# Swaps in a minibinder against UPF0297 protein STH1998

The binder covers a largely helical surface of UPF0297 protein STH1998 from *Symbiobacterium thermophilum*, where a strip of leucine, valine and tyrosine lies beside a mostly acidic cluster of charges.

Target: MPGTSDKTVYWRNKPEDRNPGEVLQKVYAALKEKGYSPIDQIVGYLLSGDPTYITSHMGARNLIRRIERDELLEELVRSYLEKLEE

Starting minibinder, 84 residues: SKKERRLKRLEREFEKVFRLFDAALQKVALLLLKFIEASKKGGKAARKEMKRLLKEAQAYLKKSKGYKAQIRRIDKKLEAVEAQ

Folding the sequences together gives this model.
Amino acid sequence: MPGTSDKTVYWRNKPEDRNPGEVLQKVYAALKEKGYSPIDQIVGYLLSGDPTYITSHMGARNLIRRIERDELLEELVRSYLEKLEE
Amino acid sequence: SKKERRLKRLEREFEKVFRLFDAALQKVALLLLKFIEASKKGGKAARKEMKRLLKEAQAYLKKSKGYKAQIRRIDKKLEAVEAQ
Repeated sequence: MPGTSDKTVYWRNKPEDRNPGEVLQKVYAALKEKGYSPIDQIVGYLLSGDPTYITSHMGARNLIRRIERDELLEELVRSYLEKLEE
Repeated sequence: SKKERRLKRLEREFEKVFRLFDAALQKVALLLLKFIEASKKGGKAARKEMKRLLKEAQAYLKKSKGYKAQIRRIDKKLEAVEAQ
């Protein structure tokens, strides 16, 4: 749901915290530390949009909520295509 | 009321476009999963399939951007009606 807190978070995170790769690295580390398969949990999140696939450990669930799922997917597709075309 | 009927119509429209947006993102995620499966095979045929899958995912991402813009327009209309 839209609200004032969403705009405040957007403003504060805009300069540095909107790097999808950094978010994914931090989420991966938190999942691995909790003993999950990070790939399985991230794929589950990406397929469903359900953030409960992402552990709350180290603030990872809150971190994944701050970036939009379509932005994460776009970064993944861009990164993989870049690697294949090299 | 007239206001209530407009809000209902806009909310239904929002839900329809949101489902299209979500389905497009689900398709991208499924194409990425197939990409991961193809990457395990190796070889030139697998690499060609991997590129095809990512290009298809890009097409769905482009569709999702269109749905997202529609959602934003509907949300602005909802805000305008709510302010009346």

At the start, the binder lays Val28 and Leu32 from helix 1, and Leu54 and Leu61 from helix 2, along the target's Leu73, Leu76, Val77, Tyr80 and Leu81. Salt bridges flank this hydrophobic core.

All structures here are predictions, and every change in binding is computed from them rather than measured. Each variant is built on and compared with the working design, the best so far.

## D22Y/A29E/M50Q/Q58Y

Q: Might D22Y/A29E/M50Q/Q58Y make this a weaker binder?

A: Yes, it is predicted to be far weaker, so the starting design stays. The variant cannot be placed reliably. Binder Asp22 gives up its salt bridge to target Arg69, while Met50 and Gln58 change beside target Leu84 and Leu81. A29E may also bury a charge against target Leu46 and Leu47, though no swap is tested alone.

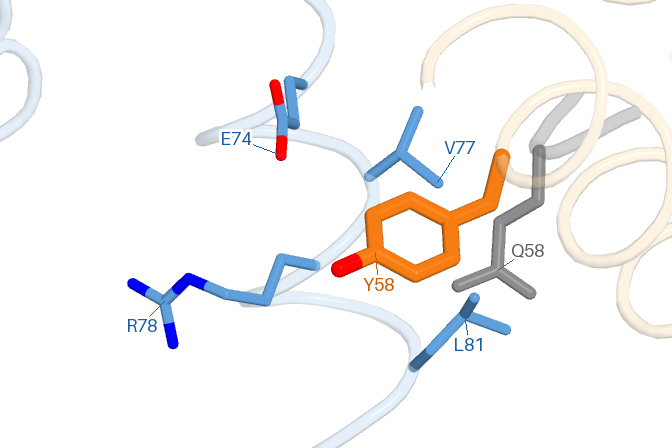
Q58Y, with the old side chain gray, the new one orange, and target Glu74, Val77, Arg78 and Leu81 blue. These views use one predicted model apiece and draw its polar contacts as dashes; the text goes by what most predictions agree on, which may be fewer bonds.

## E11D/E15V/L25N/F35V

Q: With E11D/E15V/L25N/F35V, does the binder become less sticky toward the target?

A: No, it is modelled as stickier and becomes the working design. On helix 1, Asn25 keeps leucine's contacts with target Asp70 and Leu73 but leaves Arg69, and Val35 keeps target Tyr80 but leaves Leu84. Binder Asp11 and Val15 only graze the target.

Elsewhere, binder Phe14, Phe18 and Asp22 gain target Arg12, Thr8 and Lys7 respectively, while binder Ala57 loses target Val77. The wider hold near the target's N-terminus may explain the gain.

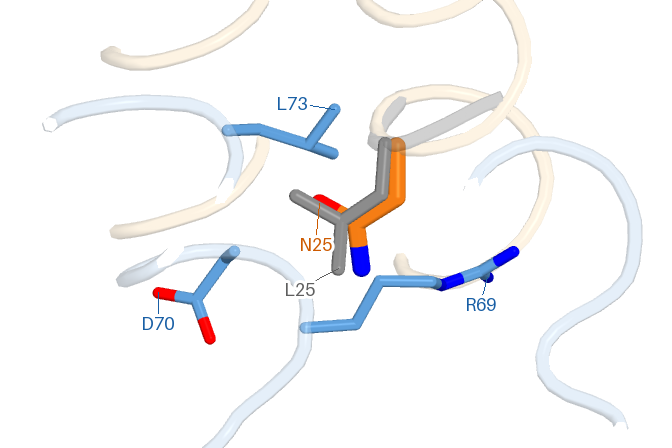
L25N, with the old binder laid onto the new pose, beside target Arg69, Asp70 and Leu73.

## D22W/L54I/K68H

Q: Is binding enhanced by D22W/L54I/K68H?

A: No, predicted binding is greatly diminished, and the variant is dropped. With no trustworthy pose, only the old contacts offer clues. Binder Asp22 pairs with target Lys7 and Arg69, and binder Lys68 with target Glu68 and Asp70. Tryptophan and a mostly neutral histidine probably cannot replace those charges. L54I also reshapes a core side chain.

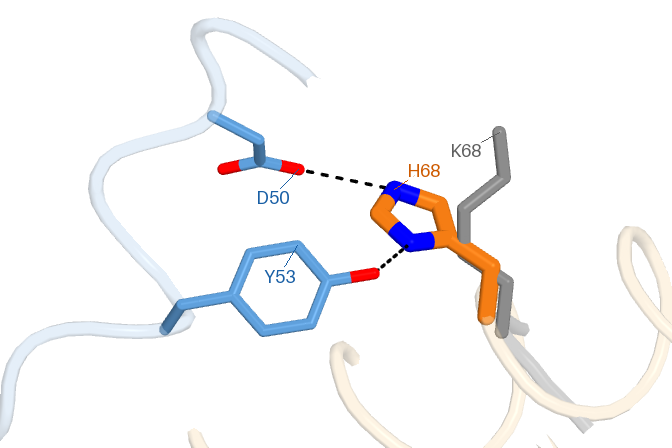
K68H, with the old binder laid onto the new pose, beside target Asp50 and Tyr53.

## L32V/V35D/R47I/K68N

Q: What does L32V/V35D/R47I/K68N do to binding?

A: It severely impairs computed binding and is discarded. The complex is uncertain, but each swap has a plausible cost. Binder Leu32 shrinks over target Leu76 and Val77, and Val35 turns acidic beside target Tyr80. Isoleucine cannot make Arg47's hydrogen bond to the target's Leu84 backbone, and asparagine lacks the charge behind binder Lys68's salt bridges.

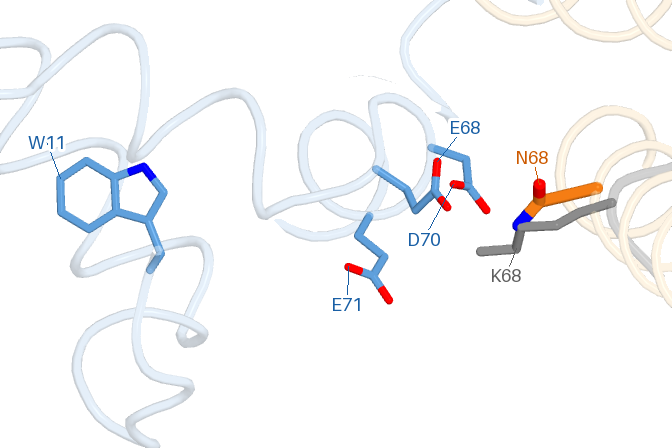
K68N beside target Trp11, Glu68, Asp70 and Glu71.

## F14W/M50K/S64R/L78D

Q: Could you tell me whether F14W/M50K/S64R/L78D weakens the binder?

A: Yes, greatly, according to the prediction, so the working design stands. No dependable pose emerges. Binder Met50 rests on target Tyr80 and Leu84, where a charge may be unwelcome, and enlarging binder Phe14 could crowd target Thr8, Trp11 and Arg12. Binder Ser64 and Leu78 have little contact to lose.

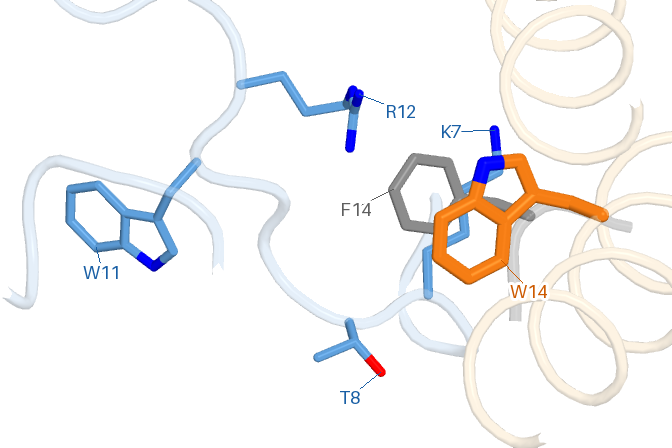
F14W beside target Lys7, Thr8, Trp11 and Arg12.

## R19K/D22K/L61F

Q: Does R19K/D22K/L61F leave the binder less sticky?

A: Yes, it is expected to be far less sticky and is set aside. Its placement is unresolved. D22K plausibly turns attraction to target Lys7 and Arg69 into repulsion, while phenylalanine may not fit binder Leu61's seat among target Leu73, Glu74 and Val77. Binder Arg19 has no lasting contact beforehand.

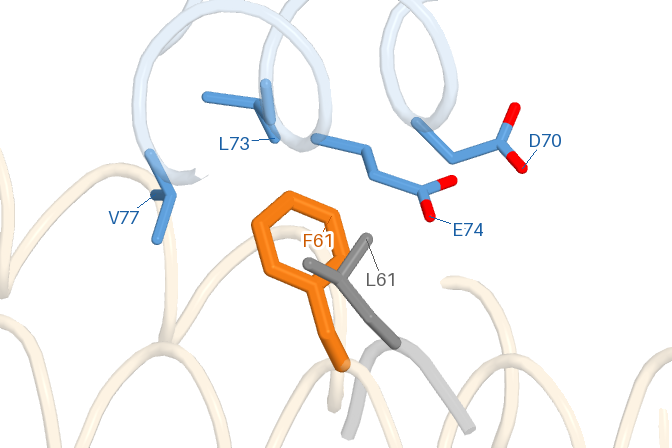
L61F beside target Asp70, Leu73, Glu74 and Val77.

## R19H/V28Q/V35Q/D75Q

Q: Does R19H/V28Q/V35Q/D75Q enhance binding?

A: No, modelled binding falls sharply, and the swaps are not kept. Binder Val28 and Val35 cover target Leu73 and Tyr80, surfaces that probably suit a longer, polar glutamine poorly. D75Q also removes the charge that pairs with target Arg12. The new contacts cannot be assigned reliably.

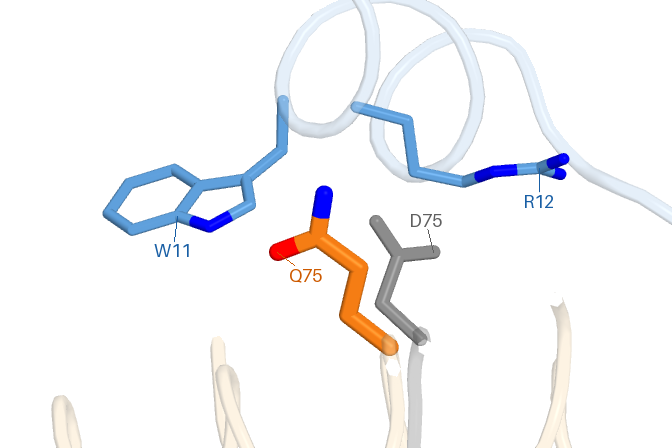
D75Q beside target Trp11 and Arg12.

## I36V/K65R/R72D

Q: Can you explain what I36V/K65R/R72D does to binding?

A: It greatly impairs predicted binding, so the working design is unchanged. Binder Val36 skims target Tyr80, as isoleucine does. Binder Arg65 keeps the salt bridge to target Glu74 and adds Asp70, while R72D trades target Glu68 for Arg12.

Other contacts form, but binder Phe14 loses target Arg12, and binder Phe18 loses target Lys7 and Thr8. Lost aromatic packing may outweigh the new charge pairs, though the contacts do not clearly explain so large a drop.

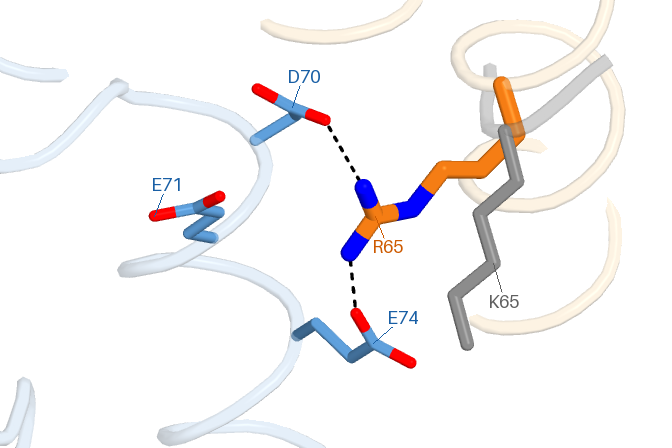
K65R beside target Asp70, Glu71 and Glu74.

## D22Y/K51M/L54W/L78Y

Q: I wonder, does D22Y/K51M/L54W/L78Y make a weaker binder?

A: Yes, a far weaker one by computation, and it is rejected. No convincing complex is found. Binder Leu54 nestles among target Val77, Tyr80 and Leu81, where tryptophan may be too bulky, and D22Y again removes a paired charge. Binder Lys51, on target Leu84, and Leu78, just reaching target Arg12, are more peripheral.

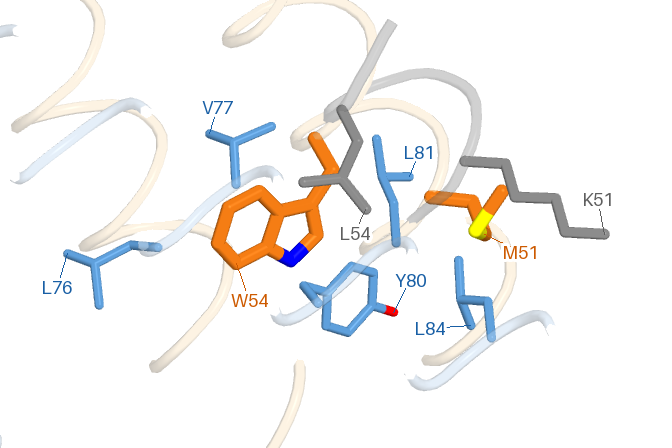
L54W and K51M beside target Leu76, Val77, Tyr80, Leu81 and Leu84.

## K8A/D22Q/L33K

Q: With K8A/D22Q/L33K, is the binder less sticky?

A: No, it is predicted to be stickier and becomes the working design. Binder Gln22 gives up aspartate's salt bridges and only brushes target Arg69, so that charge is dispensable after all. Binder Lys33 keeps target Leu47 but leaves Val43, and binder Ala8 has no steady partner.

Although binder Phe14 loses its packing, Gln26 gains a hydrogen bond to target Arg69, and binder Ile36 settles onto target Ile39 and Val43. The benefit may therefore come through residues that are not swapped.

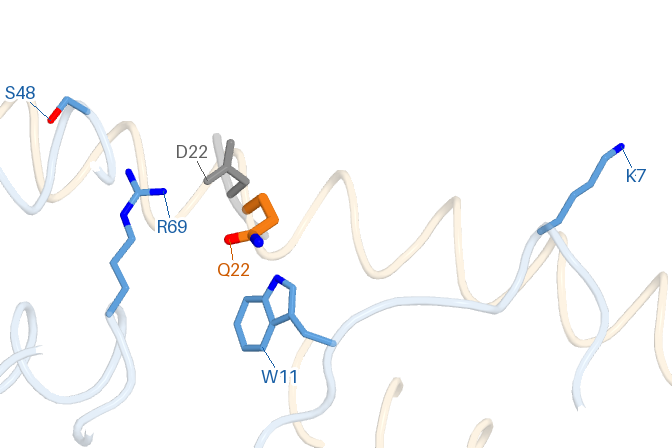
D22Q beside target Lys7, Trp11, Ser48 and Arg69.

## V15K/Q22D/N25L/D75E

Q: Is binding enhanced by V15K/Q22D/N25L/D75E?

A: No, computed binding is essentially unaltered, and the working design stays. Binder Asp22 and Leu25 regain target Arg69, by salt bridge and packing respectively, but binder Gln26 loses its hydrogen bonds to that arginine and the target's Leu47 backbone. D75E lets go of target Arg12, and binder position 15 remains unengaged. The gains and losses seem to cancel.

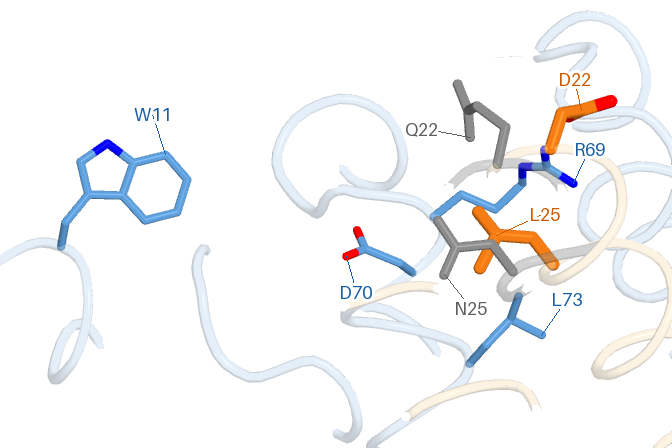
N25L and Q22D beside target Trp11, Arg69, Asp70 and Leu73.

## Q26L/R47V/L61D

Q: How does Q26L/R47V/L61D affect binding?

A: It badly impairs modelled binding and is dropped. The pose is too doubtful to read. Leucine and valine cannot supply the side-chain hydrogen bonds of binder Gln26 and Arg47. L61D would also put a negative charge against target Leu73 and Val77, where neighbouring Glu74 could repel it.

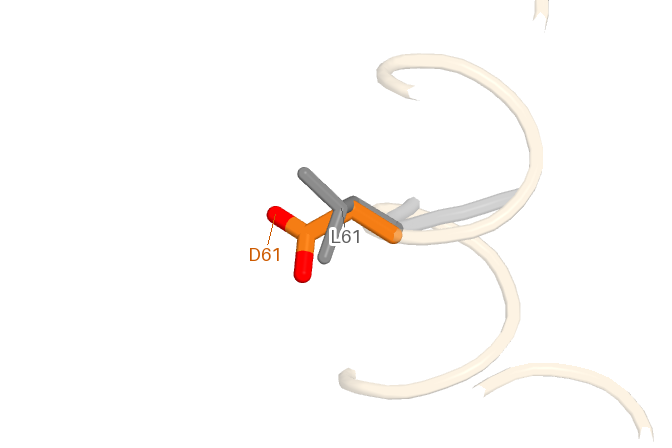
L61D, with the old binder laid onto the new pose and no target residue near enough to draw.

## K40H/K68L/D75Y

Q: Might K40H/K68L/D75Y weaken the binder?

A: Yes, it is expected to be much weaker and is not carried forward. All the replaced binder residues form salt bridges: Lys40 to target Asp40, Lys68 to target Glu68, Asp70 and Glu71, and Asp75 to target Arg12. Losing these together is a likely cause, although no reliable structure confirms it.

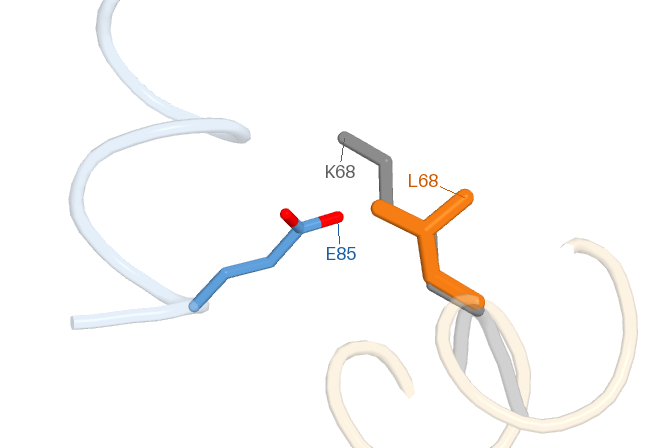
K68L, with the old binder laid onto the new pose, beside target Glu85.

## F14I/N25L/Q26K/R47K

Q: Does the binder become less sticky with F14I/N25L/Q26K/R47K?

A: Yes, it is computed to be less sticky, so the working design holds. Binder Lys26 loses glutamine's hydrogen bonds and hardly reaches target Leu47. Binder Lys47 still lies on target Leu84, but without arginine's bond to the backbone. F14I and N25L change no partners. The missing hydrogen bonds, along with the lost salt bridge from binder Lys40 to target Asp40, may account for the decline.

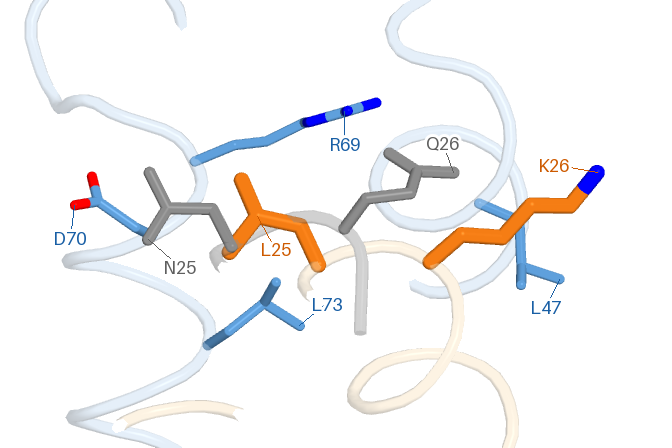
N25L and Q26K beside target Leu47, Arg69, Asp70 and Leu73.

## Q22I/I36W/R47W

Q: Does Q22I/I36W/R47W enhance binding?

A: No, predicted binding is much diminished, and the variant is discarded. Binder Trp36 keeps target Ile39 but loses Val43, binder Trp47 covers target Leu84 without the hydrogen bond, and binder Ile22 stays marginal. Binder Gln26 and Lys40 also lose target Arg69 and Asp40. The large rings may shift the helices at a cost that new packing near the target's N-terminus cannot repay.

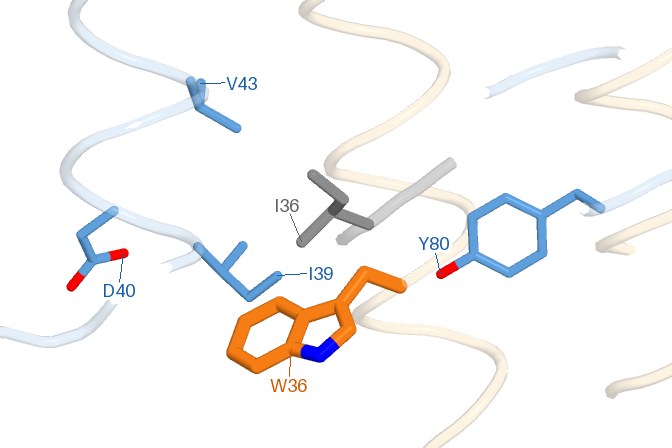
I36W beside target Ile39, Asp40, Val43 and Tyr80.

## L30F/K51D/L54I

Q: What does L30F/K51D/L54I do to binding?

A: It strongly impairs computed binding and is set aside. Binder Asp51 gains a hydrogen bond to target Tyr80, and binder Asp11 finds the target's N-terminus. However, L30F loosens contact with target Leu47, L54I loses target Leu81, and binder Leu32 and Val35 leave target Val77 and Tyr80. New polar contacts apparently cannot make up for a looser core.

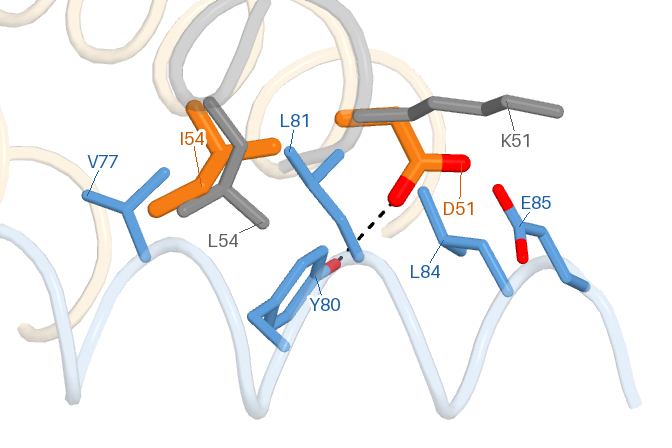
L54I and K51D beside target Val77, Tyr80, Leu81, Leu84 and Glu85.

## K16A/K27E/L30I/I36V

Q: Could you say whether K16A/K27E/L30I/I36V makes a weaker binder?

A: It is in fact predicted to be stronger, and becomes the working design. Binder Ile30 eases off target Leu47, and binder Val36 keeps target Ile39 while yielding Val43 to binder Lys33. Binder positions 16 and 27 have no steady contact before or after. These small shifts do not clearly explain the gain, and I36V also appears in an earlier losing variant.

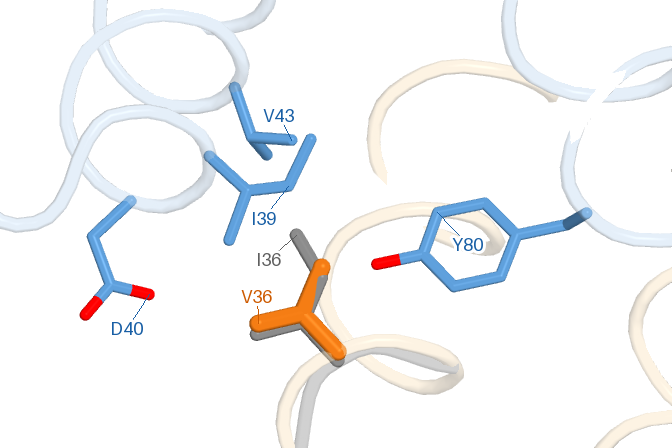
I36V beside target Ile39, Asp40, Val43 and Tyr80.

## The resulting design and what the target wants

The best design combines E11D/E15V/L25N/F35V, K8A/D22Q/L33K and K16A/K27E/L30I/I36V. It is predicted to bind far better than the start, with a confidently modelled interface.

Final design: SKKERRLARLDREFVAVFRLFQAANQEVAILLKKVVEASKKGGKAARKEMKRLLKEAQAYLKKSKGYKAQIRRIDKKLEAVEAQ

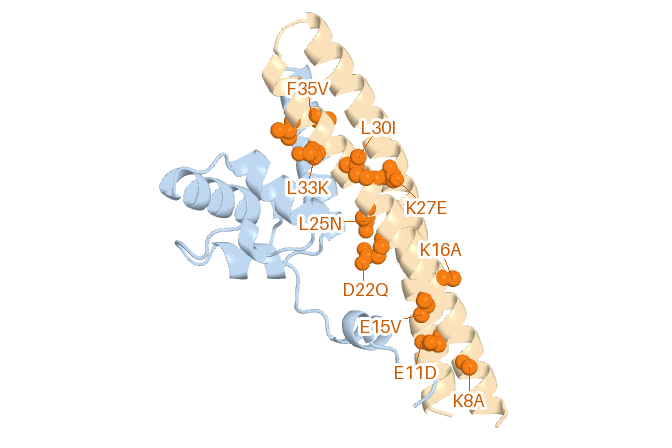
The final complex, with the target pale blue, the binder pale orange and side chains that differ from the start as orange spheres.

Because the swaps come in groups, preferences at single positions are inferences. The predictions favor a core of moderately sized hydrophobic side chains: binder Val28, Leu32, Val35, Met50, Leu54 and Leu61 along the target helix from Leu73 to Leu84, with Ala29 against target Leu47.

Around that core, they favor positive charges at binder positions 40, 65 and 68, facing target Asp40, Glu74 and the Glu68/Asp70/Glu71 cluster. They also favor hydrogen bonds from binder Gln26 to target Arg69 and the Leu47 backbone, and from binder Arg47 to the target's Leu84 backbone. Binder position 22 accepts glutamine or aspartate, and 25 accepts asparagine or leucine.

The predictions argue against charged or polar swaps in the core, large rings at binder positions 22, 36, 54 and 61, removing the charge at 68, and trading central packing for extra contacts at the edge.